Biochemist: How does an antibody grip a sheet face where aromatic and aliphatic side chains lie among charges of both signs? That is the problem posed by this HPF/RaiA family ribosome-associated protein from Fulvivirga sp.

The target is: MKTIIEFVETARNEELETRVNEEVAKISERYDWITAAFVYFRKDNAAVGNCLCELEIRLPGNPIFIKESADNFNLAITKTIEAVKRQLEKRKEKLYHH

The starting Fv, numbered sequentially along each chain, is: VH: QVQLQESGAELVRPGASVKLSCKASGYTFTDGYMNWVKQRPGQGLEWIGNIDTEDGTTNYNQKFKDKATLTVDKSSNTAYIQLSSPTSEDSAVYYCTRRDANIQYWGQGTTLTVSA VL: DIQLTQSPALMSASPGEKVTMTCSASSSFPAVYWYQQKPRSSPKPWIYLTDELASGVPARFSGSGSGTSYSLTISSMEAEDAATYYCQQEYRSRLTFGGGTKLELK

The predicted pose of the binder on its target:
């Protein structure tokens, strides 16, 4: 399973990379049918909540796409990981019942 | 194994609507998007759009949104592209294609010729 | 929407030469896919996720890049490598293809 991280028009941050790689690795251990993860970090022009974390998970069927915003990237990661876990559980139930 | 079998070559007159098909086998048809791609002779690949084969949700390249209509028939595991008011610009090979995880599968292509 | 520009549009190489072609994206993107297409054939998956060779692809092929710049390299040209190569990306289920690089045997 390959994880690729992009900082889109914003500064690269090794601590964020390390954290999101660790979070995705845990997800990959639990959901072993995941084949790739794409992580995007962006800032928008909003005065508050302008740190965006997008996560695309490649797996059998349609990819899962999550985008969350927060006042900082670490909180955005937290929200994104929580949301993607909910979607992965939903997909897991669908895969077992096909 | 995944197979995408497209309909045979078509020759149509300008203005006569045409519908091309793509029959899928070797996987669960309702799992994912079916994409359509256009390639004119000697030209590159253009994404037309796709359709979620479970619920019928479509995404179109804006260039093709008034030209192409994508549908599916889940009972026959078949995706369709209908081209409205064909002109010579629509003469091309049309491919259906889908990604499963990281692997892209392609049909063999259907040649459409719109005679002047 | 992302635009992919391939360079050069046309190139030639003699057997044994190193070949490099590029794919540039209008905005940053995590990965590209490469296809080989020969006349009267559908595109064949060649490289996926930027640097993973598809099944049956010779080891002389490689892919690299990140962000807005990607490349396909053939370490030593073979006659069978003459073809057109396309890069492709997918974002939110939408596909974009580059214009292609036609590689001819010199």
């Amino acid at each position: 399973m390959k994880t690729i991280i992009e900082f889109v028009e914003t500064a690269r941050n090794e601590e964020l990379e390390t954290r999101v790689n660790e979070e995705v690795a845990k997800i990959s251990e639990r959901y072993d049918w995941i084949t790739a993860a794409f992580v995007y970090f962006r800032k928008d022009n909003a005065a508050v909540g302008n740190c965006l974390c997008e996560l695309e998970i490649r797996l059998p069927g349609n990819p899962i796409f999550i985008k969350e915003s927060a006042d900082n990237f670490n909180l955005a990661i937290t929200k994104t990981i929580e949301a993607v876990k909910r979607q992965l559980e939903k997909r897991k139930e669908k895969l077992y019942h096909h | 194994q995944v197979q995408l079998q497209e309909s045979g070559a078509e020759l149509v007159r300008p203005g006569a609507s045409v519908k091309l098909s793509c029959k899928a086998s070797g996987y669960t048809f309702t799992d994912g998007y079916m994409n359509w791609v256009k390639q004119r002779p000697g030209q590159g690949l253009e994404w037309i759009g796709n359709i979620d084969t479970e619920d019928g949700t479509t995404n179109y390249n804006q260039k093709f949104k008034d030209k192409a209509t994508l549908t599916v028939d889940k009972s026959s595991n078949t995706a369709y592209i209908q081209l409205s008011s064909p002109t010579s610009e629509d003469s091309a090979v049309y491919y259906c294609t889908r990604r499963d995880a990281n692997i892209q599968y392609w049909g063999q292509g259907t040649t459409l010729t719109v005679s002047a | 929407d992302i635009q992919l520009t391939q360079s050069p549009a046309l190139m030639s190489a003699s057997p044994g030469e190193k070949v490099t072609m590029t794919c540039s994206a209008s905005s940053s993107f995590p990965a590209v896919y490469w296809y080989q297409q020969k006349p009267r054939s559908s595109p064949k998956p060649w490289i996926y996720l930027t640097d993973e060779l598809a099944s049956g692809v010779p080891a002389r092929f490689s892919g690299s890049g990140s962000g807005t710049s990607y490349s396909l390299t053939i370490s030593s040209m073979e006659a069978e490598d003459a073809a057109t190569y396309y890069c492709q990306q997918e974002y939110r289920s939408r596909l974009t293809f580059g214009g292609g690089t036609k590689l001819e045997l010199k």

Structural biologist: Every structure here is computed, so each binding effect is a prediction, not a measurement.

Biochemist: A variant with light Pro30 to Val, Leu49 to Gln and Tyr91 to Lys binds about as well as the start. True or false?

Structural biologist: False; predicted binding is far worse. Originally, light Pro30 rests on target Ile4, Glu6, Phe38 and Tyr40, light Leu49 on target Lys2, Ala36 and Phe38, and light Tyr91 hydrogen-bonds to target Arg42 and Glu54. The variant cannot be placed reliably, so lost packing is only a possible cause.

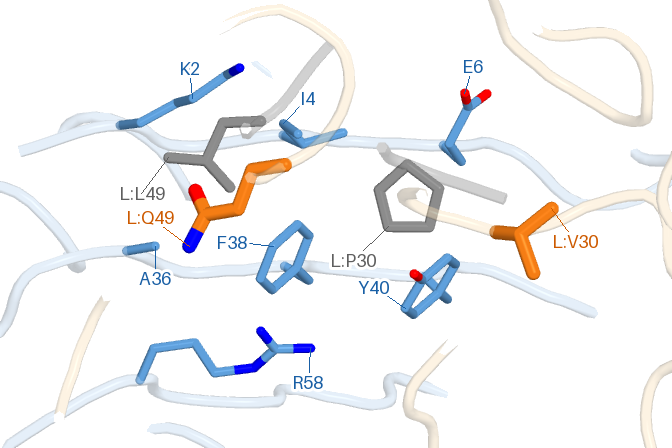
Light Leu49 to Gln and Pro30 to Val near target Lys2, Phe38 and Tyr40, with old side chains gray, new ones orange and the target blue. Here and below, any dashes link polar atoms that lie close in one sampled model; the discussion ignores those that don't recur across predictions.

Biochemist: Suppose heavy Glu54 to Thr, heavy Ala101 to Val and light Glu90 to Thr are present. Is it a poorer binder?

Structural biologist: Yes, it is predicted to be poorer. Thr cannot keep heavy Glu54's salt bridge to target Lys94, and Val adds bulk where heavy Ala101 meets target Thr35. With the new arrangement uncertain, no single substitution takes the blame.

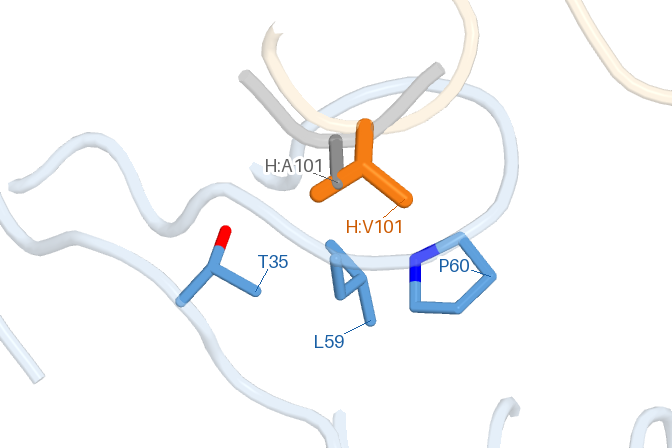
Heavy Ala101 to Val near target Thr35, Leu59 and Pro60.

Biochemist: Would light Glu52 to Arg strengthen the grip?

Structural biologist: No, it weakens the modelled grip. Glu packs against target Lys2 and forms a salt bridge, whereas Arg only grazes target Met1 and Lys2. That lysine apparently favors an acidic partner.

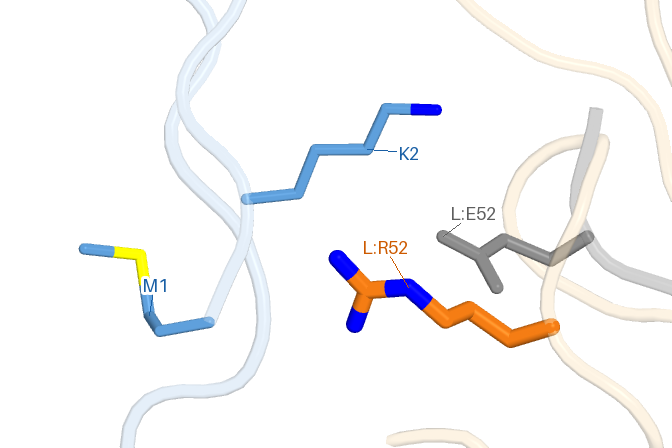
Light Glu52 to Arg near target Met1 and Lys2.

Biochemist: Is binding gained or reduced with light Pro30 to Ala?

Structural biologist: Gained, by a large predicted margin, and this becomes the working design. Ala gives up target Glu6, keeps Ile4, Phe38 and Tyr40, and adds a backbone hydrogen bond to Tyr40. Removing the proline ring plausibly lets the loop settle against the sheet.

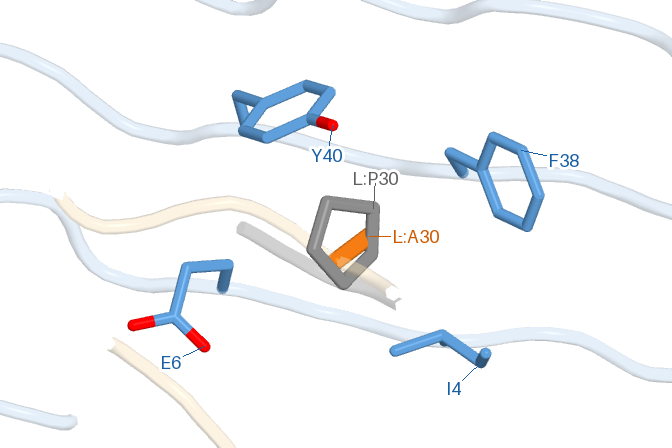
Light Pro30 to Ala near target Ile4, Glu6, Phe38 and Tyr40.

Biochemist: Do heavy Thr53 to Leu, heavy Arg99 to Gln and light Ser93 to Gly help or hurt?

Structural biologist: Neither, by prediction, so they are not kept. Heavy Gln99 replaces a like-charge encounter with target Arg58 by a hydrogen bond, but light Gly93 loses the packing on target Phe65. These effects may cancel. Heavy position 53 has no lasting contact either way.

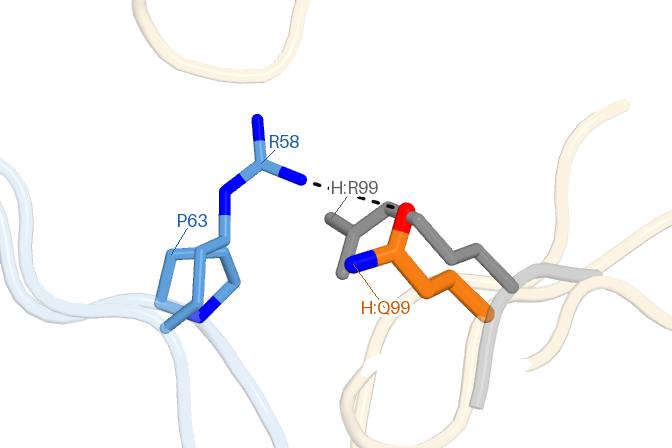
Heavy Arg99 to Gln near target Arg58 and Pro63.

Biochemist: The light Glu90 to Tyr variant and the working design bind about equally. True or false?

Structural biologist: False; the variant is computed to bind far worse. Glu sits near target Glu56, so removing its charge looks attractive, yet Tyr yields no dependable bound arrangement. The ring may be too large, though the contacts cannot settle that.

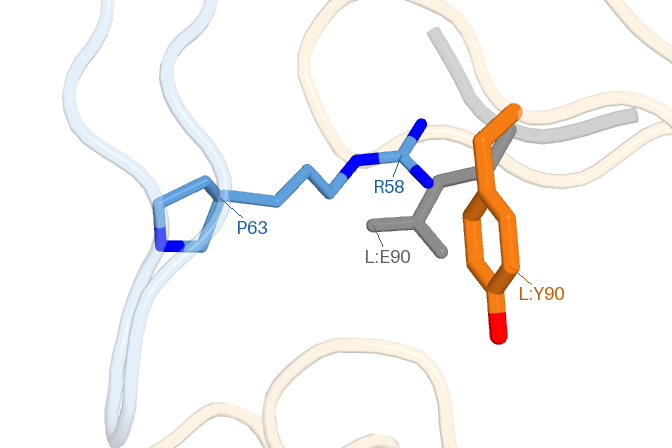
Light Glu90 to Tyr near target Arg58 and Pro63.

Biochemist: Suppose we have heavy Ala101 to Phe, heavy Asn102 to Asp and light Ser93 to Pro. Is binding poorer?

Structural biologist: Yes, far poorer in the prediction. Both original heavy residues touch target Thr35, Asn only lightly, and light Ser93 lies against target Phe65. Bulk, charge or backbone restriction could each interfere, but no trustworthy pose distinguishes them.

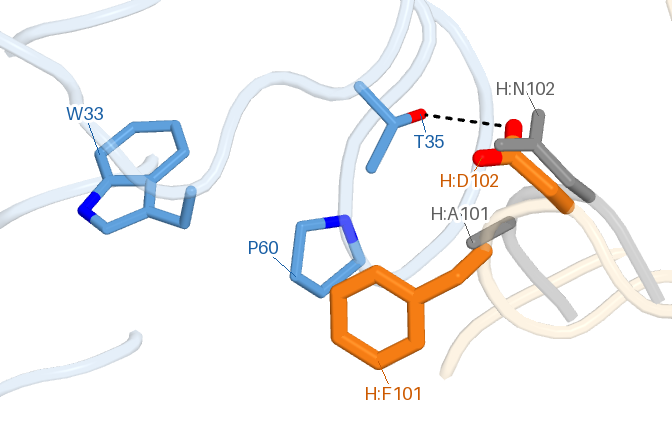
Heavy Ala101 to Phe and Asn102 to Asp near target Trp33, Thr35 and Pro60.

Biochemist: Would heavy Arg99 to Gln with heavy Ala101 to Pro strengthen the grip?

Structural biologist: Yes, predicted binding improves, and both join the working design. Pro retains target Thr35, reaches Leu59 and makes a backbone hydrogen bond to Arg58. Gln merely brushes that arginine but removes a neighboring positive charge. Better fit and less repulsion may both contribute.

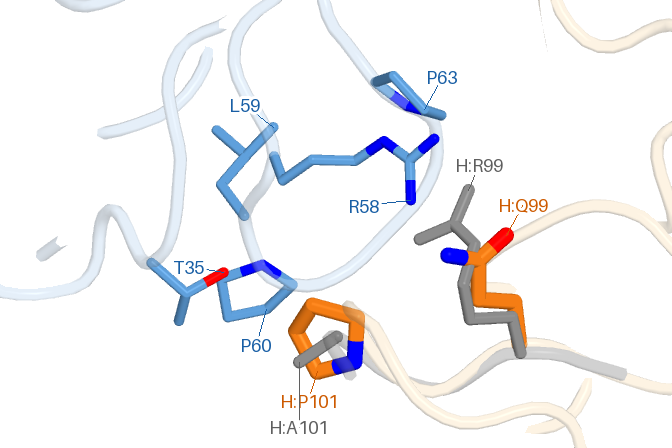
Heavy Ala101 to Pro and Arg99 to Gln near target Thr35, Arg58 and Leu59.

Biochemist: Is binding gained or reduced with heavy Asp52 to Asn, heavy Thr57 to Asp and light Phe29 to Val?

Structural biologist: Neither; modelled binding is about unchanged, and the working design stands. Heavy position 52 slips from hydrogen-bonding target Asn62 to grazing it, heavy 57 stays disengaged, and light 29 stays marginal. Light Ala30 loses its hydrogen bond to target Tyr40, suggesting that bond is dispensable.

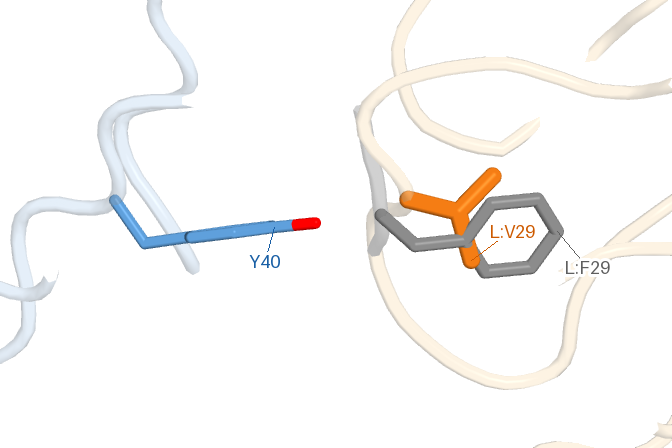
Light Phe29 to Val near target Tyr40.

Biochemist: Light Phe29 to Asn with light Tyr91 to Leu leaves binding about equal. True or false?

Structural biologist: False; expected binding falls sharply, with no credible pose. Light Tyr91 packs against target Tyr40 and Phe65 and hydrogen-bonds to Arg42 and Glu54, bonds a Leu side chain cannot make. Light Phe29 hardly meets the target, but Asn there might also disturb its loop.

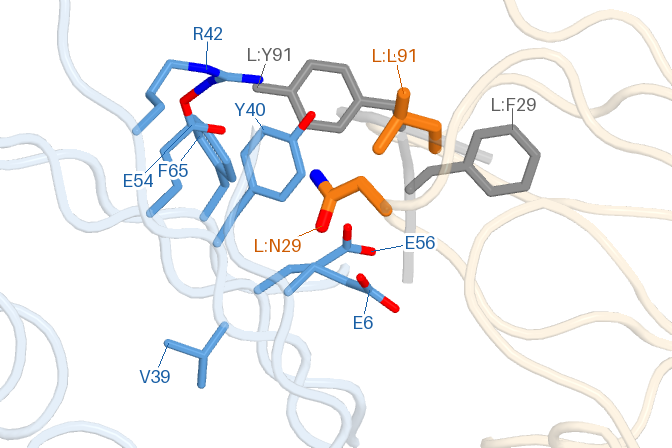
Light Tyr91 to Leu and Phe29 to Asn near target Tyr40, Arg42, Glu54 and Phe65.

Biochemist: Suppose only heavy Asp52 to Asn and light Phe29 to Val are added. Is the binder poorer?

Structural biologist: No, it is predicted to be about as good, and neither is kept. Here Asn preserves the hydrogen bond to target Asn62, so the charge seems unnecessary. Val, like Phe, skims target Glu6 and Tyr40, and light Ala30 again loses its hydrogen bond.

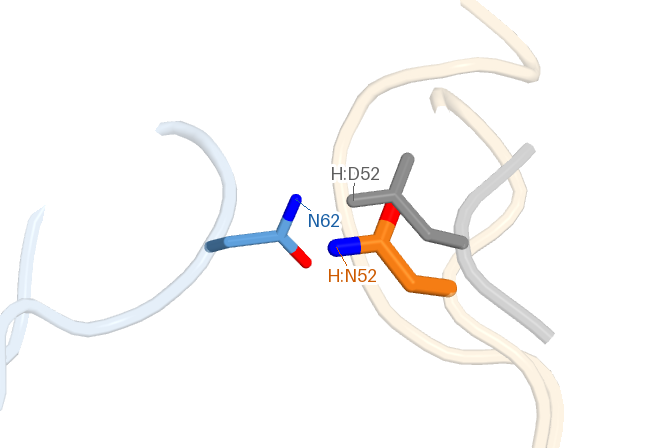
Heavy Asp52 to Asn near target Asn62.

Biochemist: Do heavy Asp52 to Tyr, Pro101 to Ile and Asn102 to Asp help or hurt?

Structural biologist: They hurt predicted binding badly. Tyr still engages target Asn62, now at its backbone. Ile shifts from target Thr35 and Leu59 onto Ala36, Phe38 and Arg58, losing the backbone hydrogen bond, while Asp drops Asn's bond to target Thr35. Light Leu49 and Gly67 lose target Ala36 and Glu6 respectively, suggesting that the disturbance spreads.

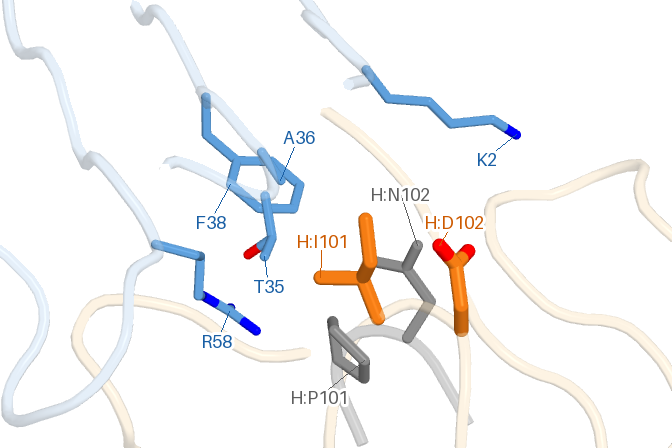
Heavy Pro101 to Ile and Asn102 to Asp near target Thr35, Phe38 and Arg58, with the old binder overlaid on the new pose.

Biochemist: Would light Ala30 to Met and Arg92 to Met strengthen the grip?

Structural biologist: No, the computed grip is far weaker. Light Met92 keeps target Phe65 and sheds the like charge near Lys67. Light Met30 touches more of the sheet, adding target Ile5, Glu6 and Val39, yet heavy Asn102 loses its bond to target Thr35. The contacts explain this poorly; perhaps the added bulk shifts the antibody.

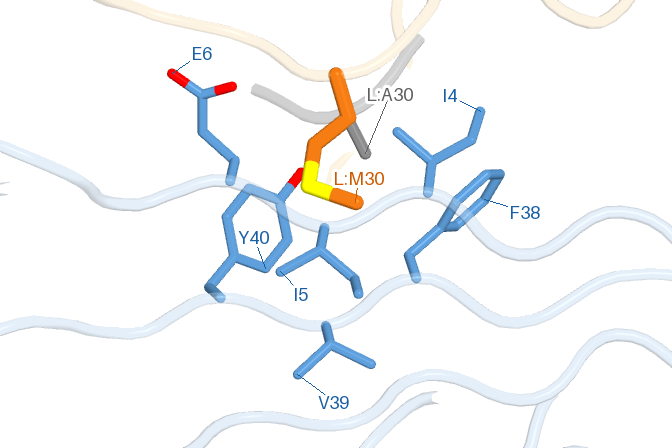
Light Ala30 to Met near target Ile4, Glu6, Phe38 and Tyr40.

Biochemist: Is binding gained or reduced with light Ser93 to Ala, Arg94 to Leu and Leu95 to Tyr?

Structural biologist: Gained, in the model, and all three enter the working design. Ser only brushes target Pro63, whereas Ala rests on target Phe65. Light 94 and 95 have no steady contact before or after, but may reshape the loop. Light Tyr91 gains packing on target Arg42 and Glu54, heavy Asn102 hydrogen-bonds to target Arg58, and light Arg92 no longer lies near target Lys67.

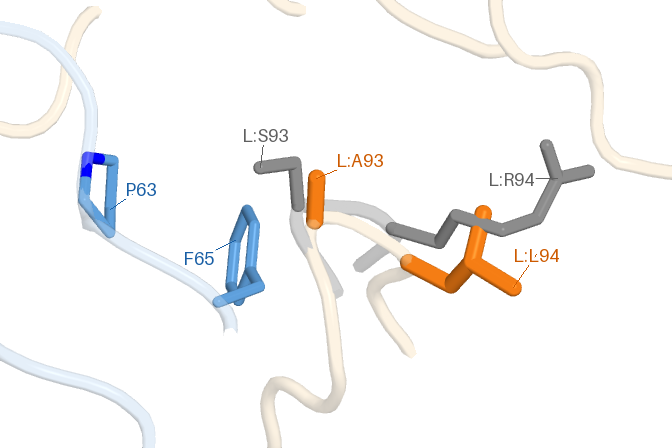
Light Ser93 to Ala and Arg94 to Leu near target Pro63 and Phe65.

Biochemist: Do heavy Pro101 to Gly, light Ala93 to Gly and light Leu94 to Pro help or hurt?

Structural biologist: They hurt, with a large predicted loss. Heavy Gly101 bonds backbone to backbone with target Leu59 but lacks proline's packing, light Gly93 leaves target Phe65, and heavy Asn102 loses target Arg58. New hydrogen bonds to target Thr35 and Glu6 apparently cannot compensate.

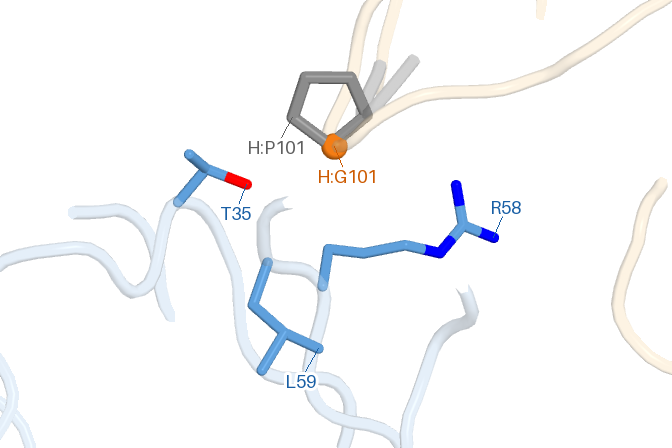
Heavy Pro101 to Gly near target Thr35, Arg58 and Leu59.

Biochemist: Which design is best overall?

Structural biologist: The one carrying heavy Gln99 and Pro101 with light Ala30, Ala93, Leu94 and Tyr95. Its interface is confidently modelled, and it is predicted to bind far better than the start.

Its sequence is: VH: QVQLQESGAELVRPGASVKLSCKASGYTFTDGYMNWVKQRPGQGLEWIGNIDTEDGTTNYNQKFKDKATLTVDKSSNTAYIQLSSPTSEDSAVYYCTRQDPNIQYWGQGTTLTVSA VL: DIQLTQSPALMSASPGEKVTMTCSASSSFAAVYWYQQKPRSSPKPWIYLTDELASGVPARFSGSGSGTSYSLTISSMEAEDAATYYCQQEYRALYTFGGGTKLELK

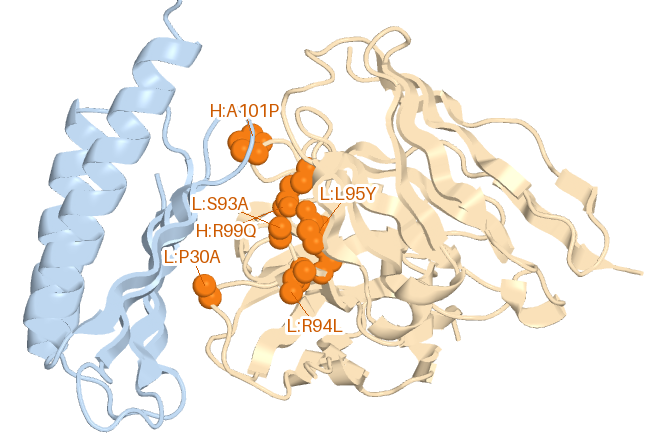
The final complex, with the target pale blue, the binder pale orange and substituted side chains as orange spheres.

Biochemist: So what does this target want?

Structural biologist: The predictions favor compact packing: light Ala30 on target Ile4, Phe38 and Tyr40, heavy Pro101 on target Thr35 and Leu59, and light Ala93 on target Phe65. They favor hydrophobic light Leu49 beside target Phe38, and light Tyr91's ring and hydroxyl at target Tyr40, Arg42 and Glu54.

Among polar contacts, acidic light Asp51 and Glu52 suit target Lys2, and heavy Tyr33 and Asp52 hydrogen-bond to target Asn62. Target Arg58 takes a salt bridge from light Glu90 and hydrogen bonds from light Tyr33 and heavy Asn102, with heavy 99 neutral.

The models argue against Arg at light 52 and Tyr at light 90. Less certainly, since these substitutions come in groups, they disfavor replacing light Tyr91, large side chains at light 30 or heavy 101, and glycine where a compact side chain supplies packing.